# Side-chain swaps in a nanobody designed against a DUF2564 protein

The target, a DUF2564 family protein from Bacillaceae: MTRPSEERYGYNELKQVEMAIKSAEHMVGQATRSMDEGQLQAATQALEDAKKQYYDAFSHQTGVDQAFFEFSSELIDKLSHQLDEARD

The starting nanobody, 125 residues long: QVQLVESGGGSVQAGGSLRLSCAASGRTSSIRLMAWFRQAPGKERENVAVIIVRISVAYYAESVKGRFTISRDNAKNTVYLQMNSLKPEDTAVYYCAAAEKYIRDSEEPEKYDYWGQGTQVTVSS

Structure prediction before any mutation:
């Protein structure tokens, strides 16, 4: 039985969270301007991916970066509200 | 500063369900994590689930994954633990805990700032 290759966790995972949030922000912005159902669905998926990346990084922490997790949670929360308001 | 009160414990037969509640009061805006722990007689207190309150992202111990769900009612400052498919090994006192910081070892009880009094869950075969 072969174990998966290990990547360097910590910094790379935090970068993945950052990138996922930026992607979700872009997708939410497009979807809320267009109100296109396909774009709203894509933005929803991008936000869920950002939450998954957040979860993975948090569960595999290499250190306790309070500022990063605080700021990232604020961004995710804001995007969630924007998307909820658009679908209302 | 923060008070936590658990409720919803009781006795149930194996295969049954219970929902625990943890009501938070006081300076609840300072809370970053909430968690459920449990302690069976003669055993150490162990983490069951953790939730990141702002975004409702959750973790679970492997022994409860797929059976238990932690969730939050933002309007009431209440966290729940839905326990399905209960087994006799789930018998324990269940404790709600809260932390004001993101913590590396969120399964470690000494890292949490506030604790409830506990609620007994008994699962009979």
């Amino acid at each position: 039985m072969t174990r998966p290759s290990e990547e360097r966790y910590g910094y790379n995972e935090l970068k993945q969270v950052e990138m996922a949030i930026k992607s979700a922000e872009h997708m939410v912005g497009q979807a809320t301007r267009s109100m296109d159902e396909g774009q709203l669905q894509a933005a929803t998926q991008a936000l869920e991916d950002a939450k998954k990346q957040y979860y993975d990084a948090f569960s595999h922490q290499t250190g306790v970066d309070q500022a990063f997790f605080e700021f990232s949670s604020e961004l995710i929360d804001k995007l969630s509200h924007q998307l909820d308001e658009a679908r209302d | 500063q923060v008070q936590l009160v658990e409720s919803g414990g009781g006795s149930v037969q194996a295969g049954g369900s219970l929902r625990l509640s943890c009501a938070a009061s006081g300076r609840t805006s300072s809370i970053r994590l909430m968690a459920w722990f449990r302690q069976a007689p003669g055993k150490e207190r162990e983490n069951v689930a953790v939730i990141i309150v702002r975004i409702s992202v959750a973790y679970y111990a492997e022994s409860v994954k797929g059976r238990f769900t932690i969730s939050r009612d933002n309007a009431k400052n209440t966290v729940y633990l839905q326990m399905n498919s209960l087994k006799p090994e789930d018998t324990a006192v269940y404790y709600c805990a809260a932390a004001e910081k993101y913590i590396r070892d969120s399964e470690e009880p000494e890292k949490y700032d506030y604790w409830g009094q506990g609620t007994q869950v008994t699962v009979s075969s």

The site was mostly helical. One stretch of the target supplied Lys51, Tyr54, Tyr55, Phe58 and Ser59, a loop supplied Gln61, Thr62 and Gly63, and the next helix supplied Gln66, Phe69, Glu70, Ser73, Glu74, Ile76 and Asp77. The nanobody met this mixed aromatic and acidic surface with all three of its binding loops, CDR1, CDR2 and CDR3.

Residues are numbered sequentially along each chain, not by an antibody scheme. All structures and effects here come from a structural model, so they are plausible predictions that no experiment has checked.

## Arg54→Gly

Swapping the binder's Arg54 for glycine had a strongly negative predicted effect. This CDR2 arginine had formed salt bridges with the target's Glu70 and Glu74, hydrogen-bonded to Ser73 and the Glu70 backbone, and rested against Asp77. The mutant could not be placed reliably on the target, probably because glycine left nothing to reach this acidic patch.

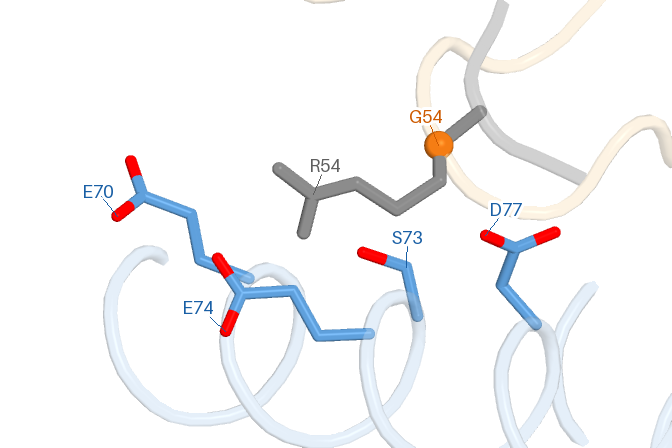
Arg54→Gly near the target's Glu70, Ser73, Glu74 and Asp77, with the old side chain in gray, the new in orange and target residues in blue. Only one of the repeated predictions is pictured each time, with dashes for its possible hydrogen bonds; the text follows the consensus of the predictions, so the two can differ.

## Arg54→Pro

Proline at the same position gave a poorer predicted binder than the starting design, again without a dependable pose. Its ring carries no charge and curls back onto the backbone, so it presumably could not replace arginine's reach toward the glutamates.

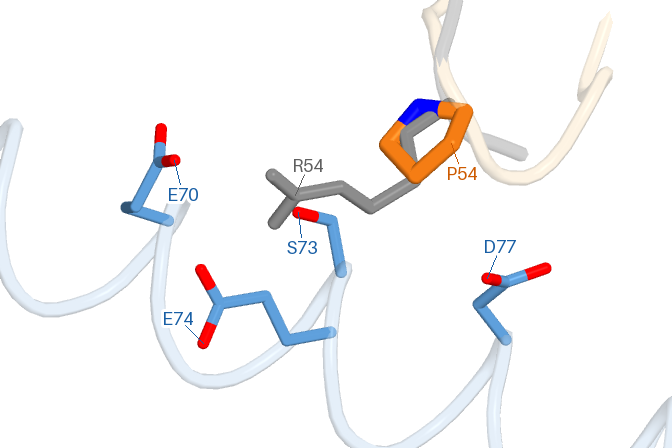
Arg54→Pro beside the target's Glu70, Ser73, Glu74 and Asp77.

## Ile55→Phe

Ile55→Phe, one step along CDR2, was predicted to impair binding severely. The isoleucine had nestled against the target's Tyr54, Ser73 and Ile76, and the mutant found no convincing fit. Both side chains are hydrophobic, which suggests that the ring's size or shape was the problem.

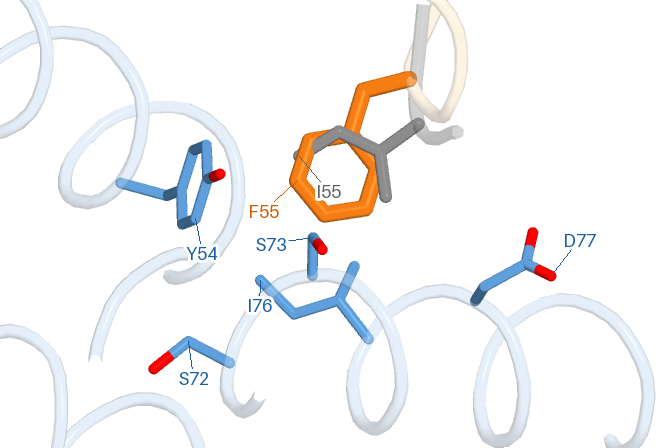
Ile55→Phe with the target's Tyr54, Ser72, Ser73, Ile76 and Asp77.

## Tyr102→Ser

The CDR3 mutant Tyr102→Ser underperformed badly in silico. The tyrosine had lain against the target's Phe58, Gln66, Phe69 and Glu70, hydrogen-bonding to Glu70 and Ser73 and, through its backbone, to Gln66. Serine keeps a hydroxyl but loses the ring that both positions it and covers nonpolar surface, which may be why the pose became uncertain.

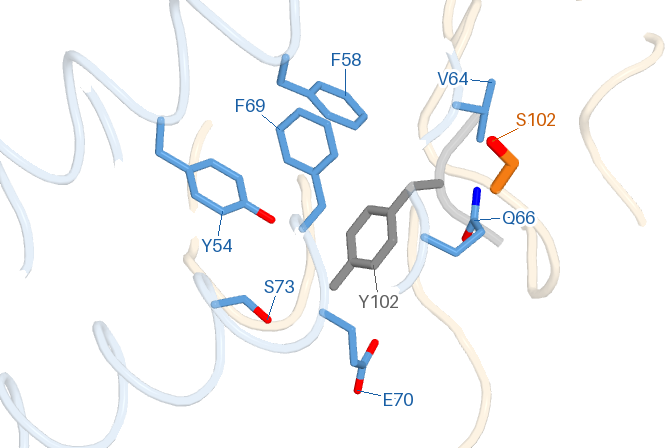
Tyr102→Ser laid onto the earlier design's pose, among the target's Tyr54, Phe58, Val64, Gln66, Phe69, Glu70 and Ser73.

## Arg32→Asn

In CDR1, Arg32→Asn was predicted to be deleterious. The arginine had leaned on the target's Glu70 and formed a salt bridge with it. Shorter and uncharged, asparagine cannot make that bridge, a likely reason why the mutant had no well-defined binding mode.

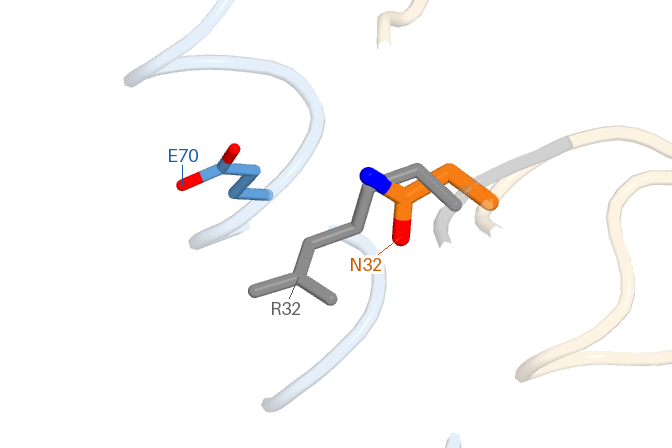
Arg32→Asn opposite the target's Glu70.

## Arg32→Trp

With tryptophan at position 32, the predicted effect was strongly negative, and the complex was again unresolved. Since neither a small polar group nor a large ring could replace the arginine, a positive charge within reach of the target's Glu70 appeared to matter.

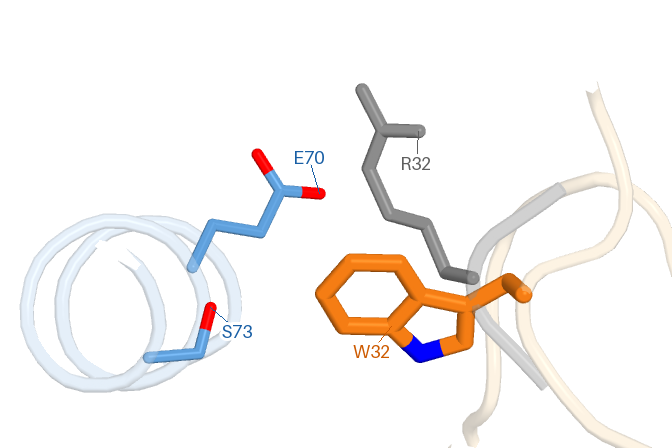
Arg32→Trp near the target's Glu70 and Ser73.

## Val57→Thr

Val57→Thr in CDR2 was predicted to be neutral, and the starting design remained the best design so far. Valine had touched the target's Lys51 and Tyr55, while threonine kept only Tyr55. Elsewhere, the binder's Arg104 gained contact with Gln61, and its Arg54 and Tyr102 lost hydrogen bonds to Glu70. Threonine's valine-like shape may explain the tolerance.

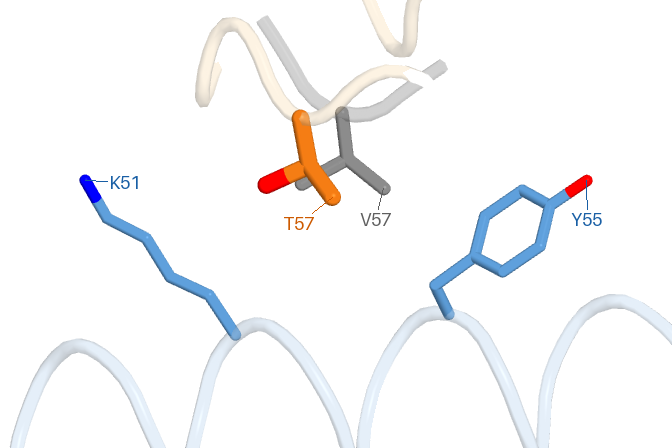
Val57→Thr beside the target's Lys51 and Tyr55.

## Tyr102→Asn

Asparagine in place of Tyr102 made a much poorer predicted binder, with no trustworthy pose. An amide can form hydrogen bonds, but this one was probably too short and polar to cover the target's Phe58 and Phe69 while reaching Glu70 and Ser73.

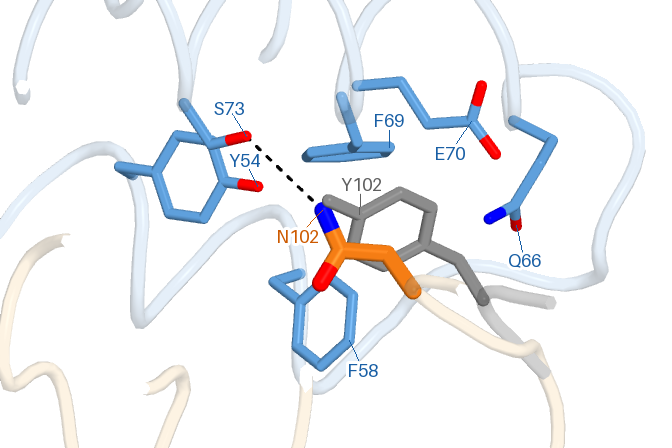
Tyr102→Asn among the target's Tyr54, Phe58, Gln66, Phe69, Glu70 and Ser73.

## Ser106→Arg

Ser106→Arg in CDR3 was predicted to improve binding, and this mutant became the best design so far. The serine had made no lasting contact, whereas arginine reached the target's Phe58. The binder's Arg104 also gained a hydrogen bond to the backbone of the target's Gln61. Arginine's long chain and flat, charged tip are well suited to aromatic rings, so covering more of Phe58 plausibly helped.

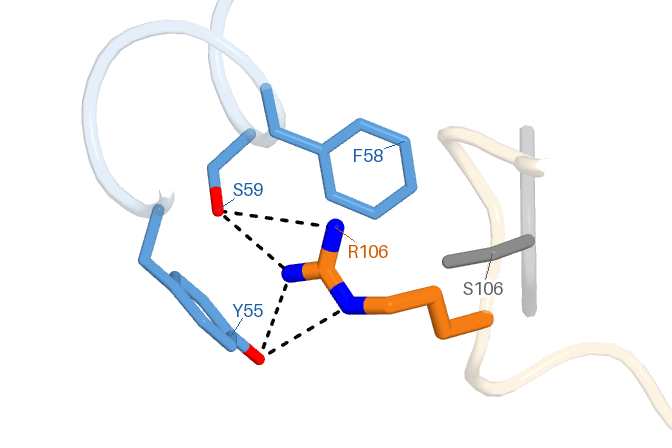
Ser106→Arg near the target's Tyr55, Phe58 and Ser59.

## Arg54→Lys

Made on the design carrying Arg106, Arg54→Lys left predicted binding about the same and was not kept. Lysine lay along the target's Ser73, Glu74 and Asp77 but lacked arginine's salt bridges and hydrogen bonds. Meanwhile, the binder's Arg104 moved its hydrogen bond from the Gln61 backbone to that of Thr62. Set beside glycine and proline, this suggested that a long, positive side chain near the acids mattered more than any particular bond.

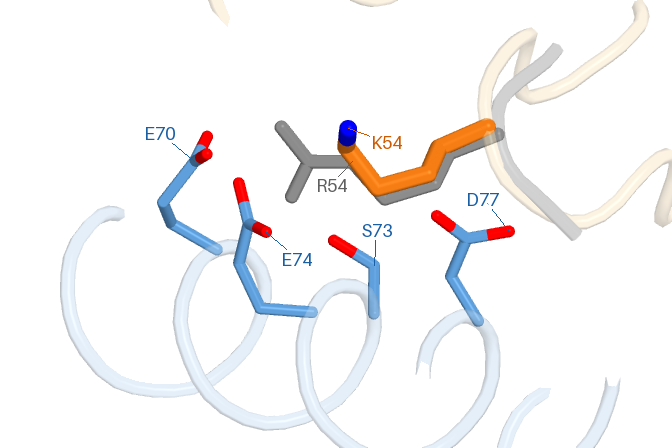
Arg54→Lys facing the target's Glu70, Ser73, Glu74 and Asp77.

## Ile55→Val

The Ile55→Val mutant outperformed the best design so far in silico and took its place. Valine kept the contacts with the target's Tyr54, Ser73 and Ile76, dropping one that isoleucine had by then made with Asp77. The binder's Arg54 also lost its touch on Asp77 and its hydrogen bonds to Ser73 and the Glu70 backbone. These losses do not explain the gain, though together with the phenylalanine result it hinted at a tight space.

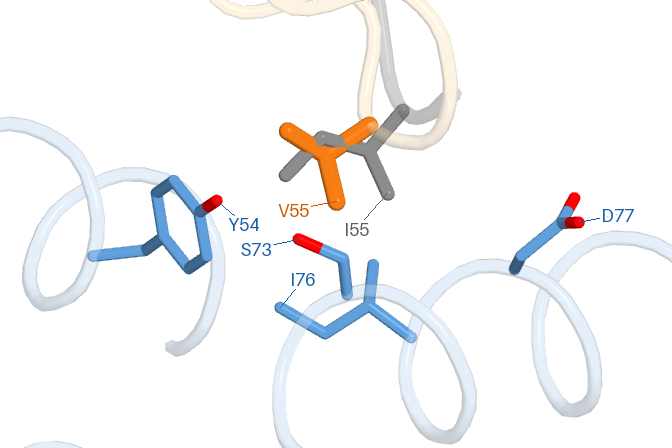
Ile55→Val with the target's Tyr54, Ser73, Ile76 and Asp77.

## Arg104→Ala

Arg104→Ala in CDR3 was predicted to be strongly beneficial, and it joined Arg106 and Val55 in the best design so far. Arginine had touched the target's Gln61 and hydrogen-bonded to its backbone. Alanine gave up that bond but sat against both Gln61 and Thr62.

The binder's Tyr102 gained a backbone hydrogen bond to Gln61 while no longer resting against Gln66, and its Leu33 made contact with Phe58. Removing a bulky side chain may have let CDR3 settle more snugly against the target's loop.

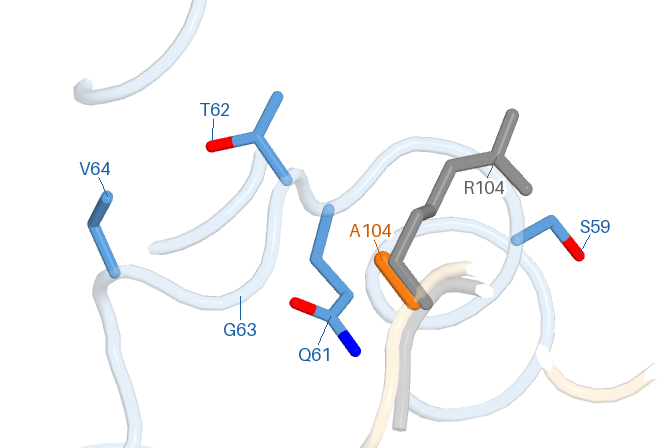
Arg104→Ala beside the target's Ser59, Gln61, Thr62, Gly63 and Val64.

## Arg54→Phe

On this updated design, Arg54→Phe was predicted to impair binding sharply. Phenylalanine touched the target's Ser73 and Asp77, but arginine's salt bridges to Glu70 and Glu74 were gone. The binder's Tyr102 also lost its hydrogen bond to Glu70, while pressing closer to Ser73. Lysine had been tolerated without those bridges, so the likelier fault was putting a rigid, uncharged ring among acids.

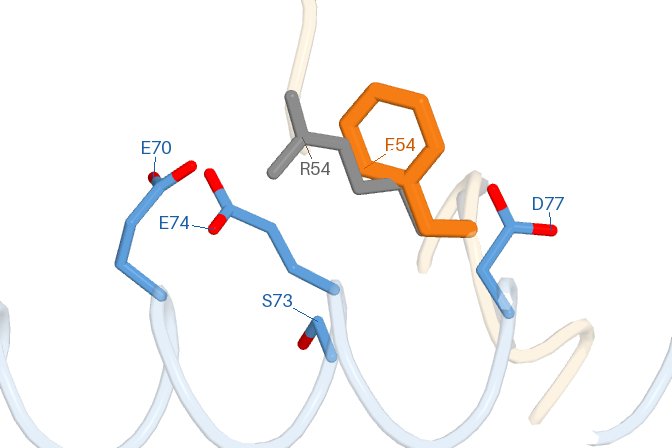
Arg54→Phe near the target's Glu70, Ser73, Glu74 and Asp77.

## Tyr102→Glu

Tyr102→Glu underperformed the best design so far in silico. Glutamate still touched the target's Phe58 and Glu70, and it hydrogen-bonded to Tyr54, Ser73 and, through its backbone, Glu70. However, it lost tyrosine's contact with Phe69 and the backbone bonds to Gln61 and Gln66.

The binder's Arg32 and Arg54 both lost their salt bridges to Glu70, and Leu33 left Phe58. New contacts from Arg54 to Asp77 and from the binder's Lys101 to Gln66 did not compensate. As with serine and asparagine, the missing ring probably hurt, and a negative charge beside Glu70 may have disturbed the bridges.

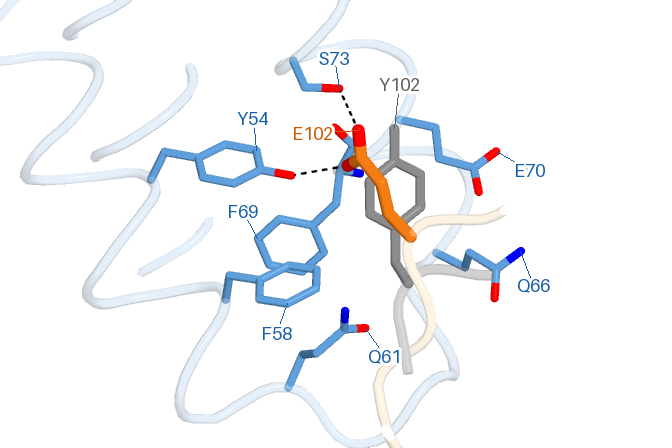
Tyr102→Glu among the target's Tyr54, Phe58, Gln61, Gln66, Phe69, Glu70 and Ser73.

## Val57→His

Histidine at position 57 produced a far poorer predicted binder. In the best design so far, valine rested against the target's Tyr54 and Tyr55, but the mutant could not be docked with any certainty. Because polar threonine had been tolerated, histidine's larger ring seemed a likelier cause than its polarity.

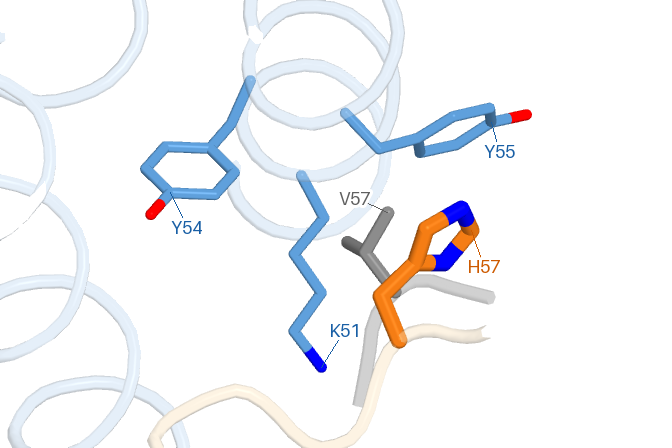
Val57→His beside the target's Lys51, Tyr54 and Tyr55.

## Ala99→Thr

The predicted effect of Ala99→Thr in CDR3 was negligible, and the swap was not kept. Neither residue made a consistent contact with the target, which fitted the lack of change.

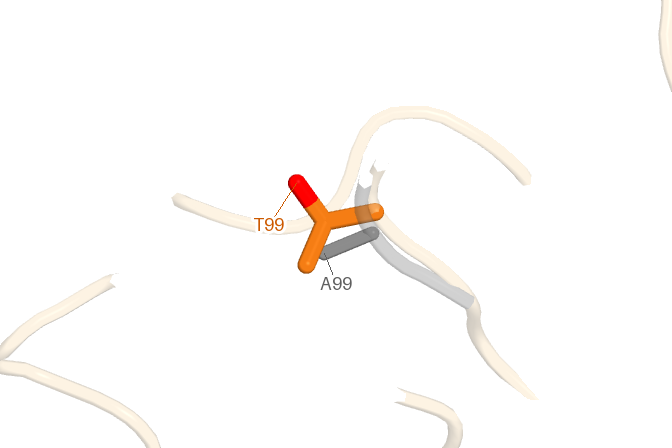
Ala99→Thr, with no target residue close enough to be drawn.

## Ile55→Val/Arg104→Ala/Ser106→Arg

The best design overall carried Ile55→Val/Arg104→Ala/Ser106→Arg. It was a much better predicted binder than the starting nanobody, and its interface was modelled with confidence.

Its sequence: QVQLVESGGGSVQAGGSLRLSCAASGRTSSIRLMAWFRQAPGKERENVAVIIVRVSVAYYAESVKGRFTISRDNAKNTVYLQMNSLKPEDTAVYYCAAAEKYIADREEPEKYDYWGQGTQVTVSS

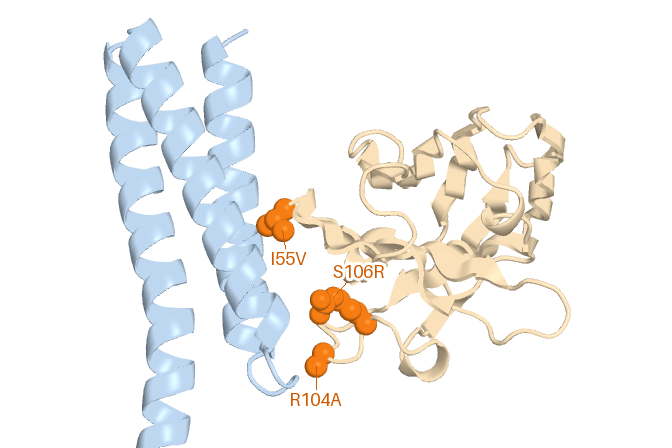
The whole final complex, with the target in pale blue, the binder in pale orange and side chains that differ from the start as orange spheres.

## What this target wants from a binder

The predictions favor tyrosine at binder position 102, where it covered the target's Phe58 and Phe69 and hydrogen-bonded to Glu70 and Ser73. They also favor long, positive side chains facing the acidic helix: arginine at 32 for Glu70, and arginine or lysine at 54 near Glu74.

Compact, branched residues suited the rest of the sampled CDR2 surface, with valine at 55 against the target's Tyr54 and Ile76, and valine or threonine at 57 against Tyr55. In CDR3, the predictions favor a small residue at 104, where alanine met the target's Gln61 and Thr62 and the backbones of binder residues 102 and 103 bonded to Gln61. Arginine at 106 joined the binder's Leu33, Ile52 and Tyr59 around Phe58, although those last three were never varied.

The swaps to avoid, by these predictions, are those that remove the positive charge at 32 or 54, put a bulky ring at 55 or 57, or trade Tyr102 for a smaller polar or acidic residue.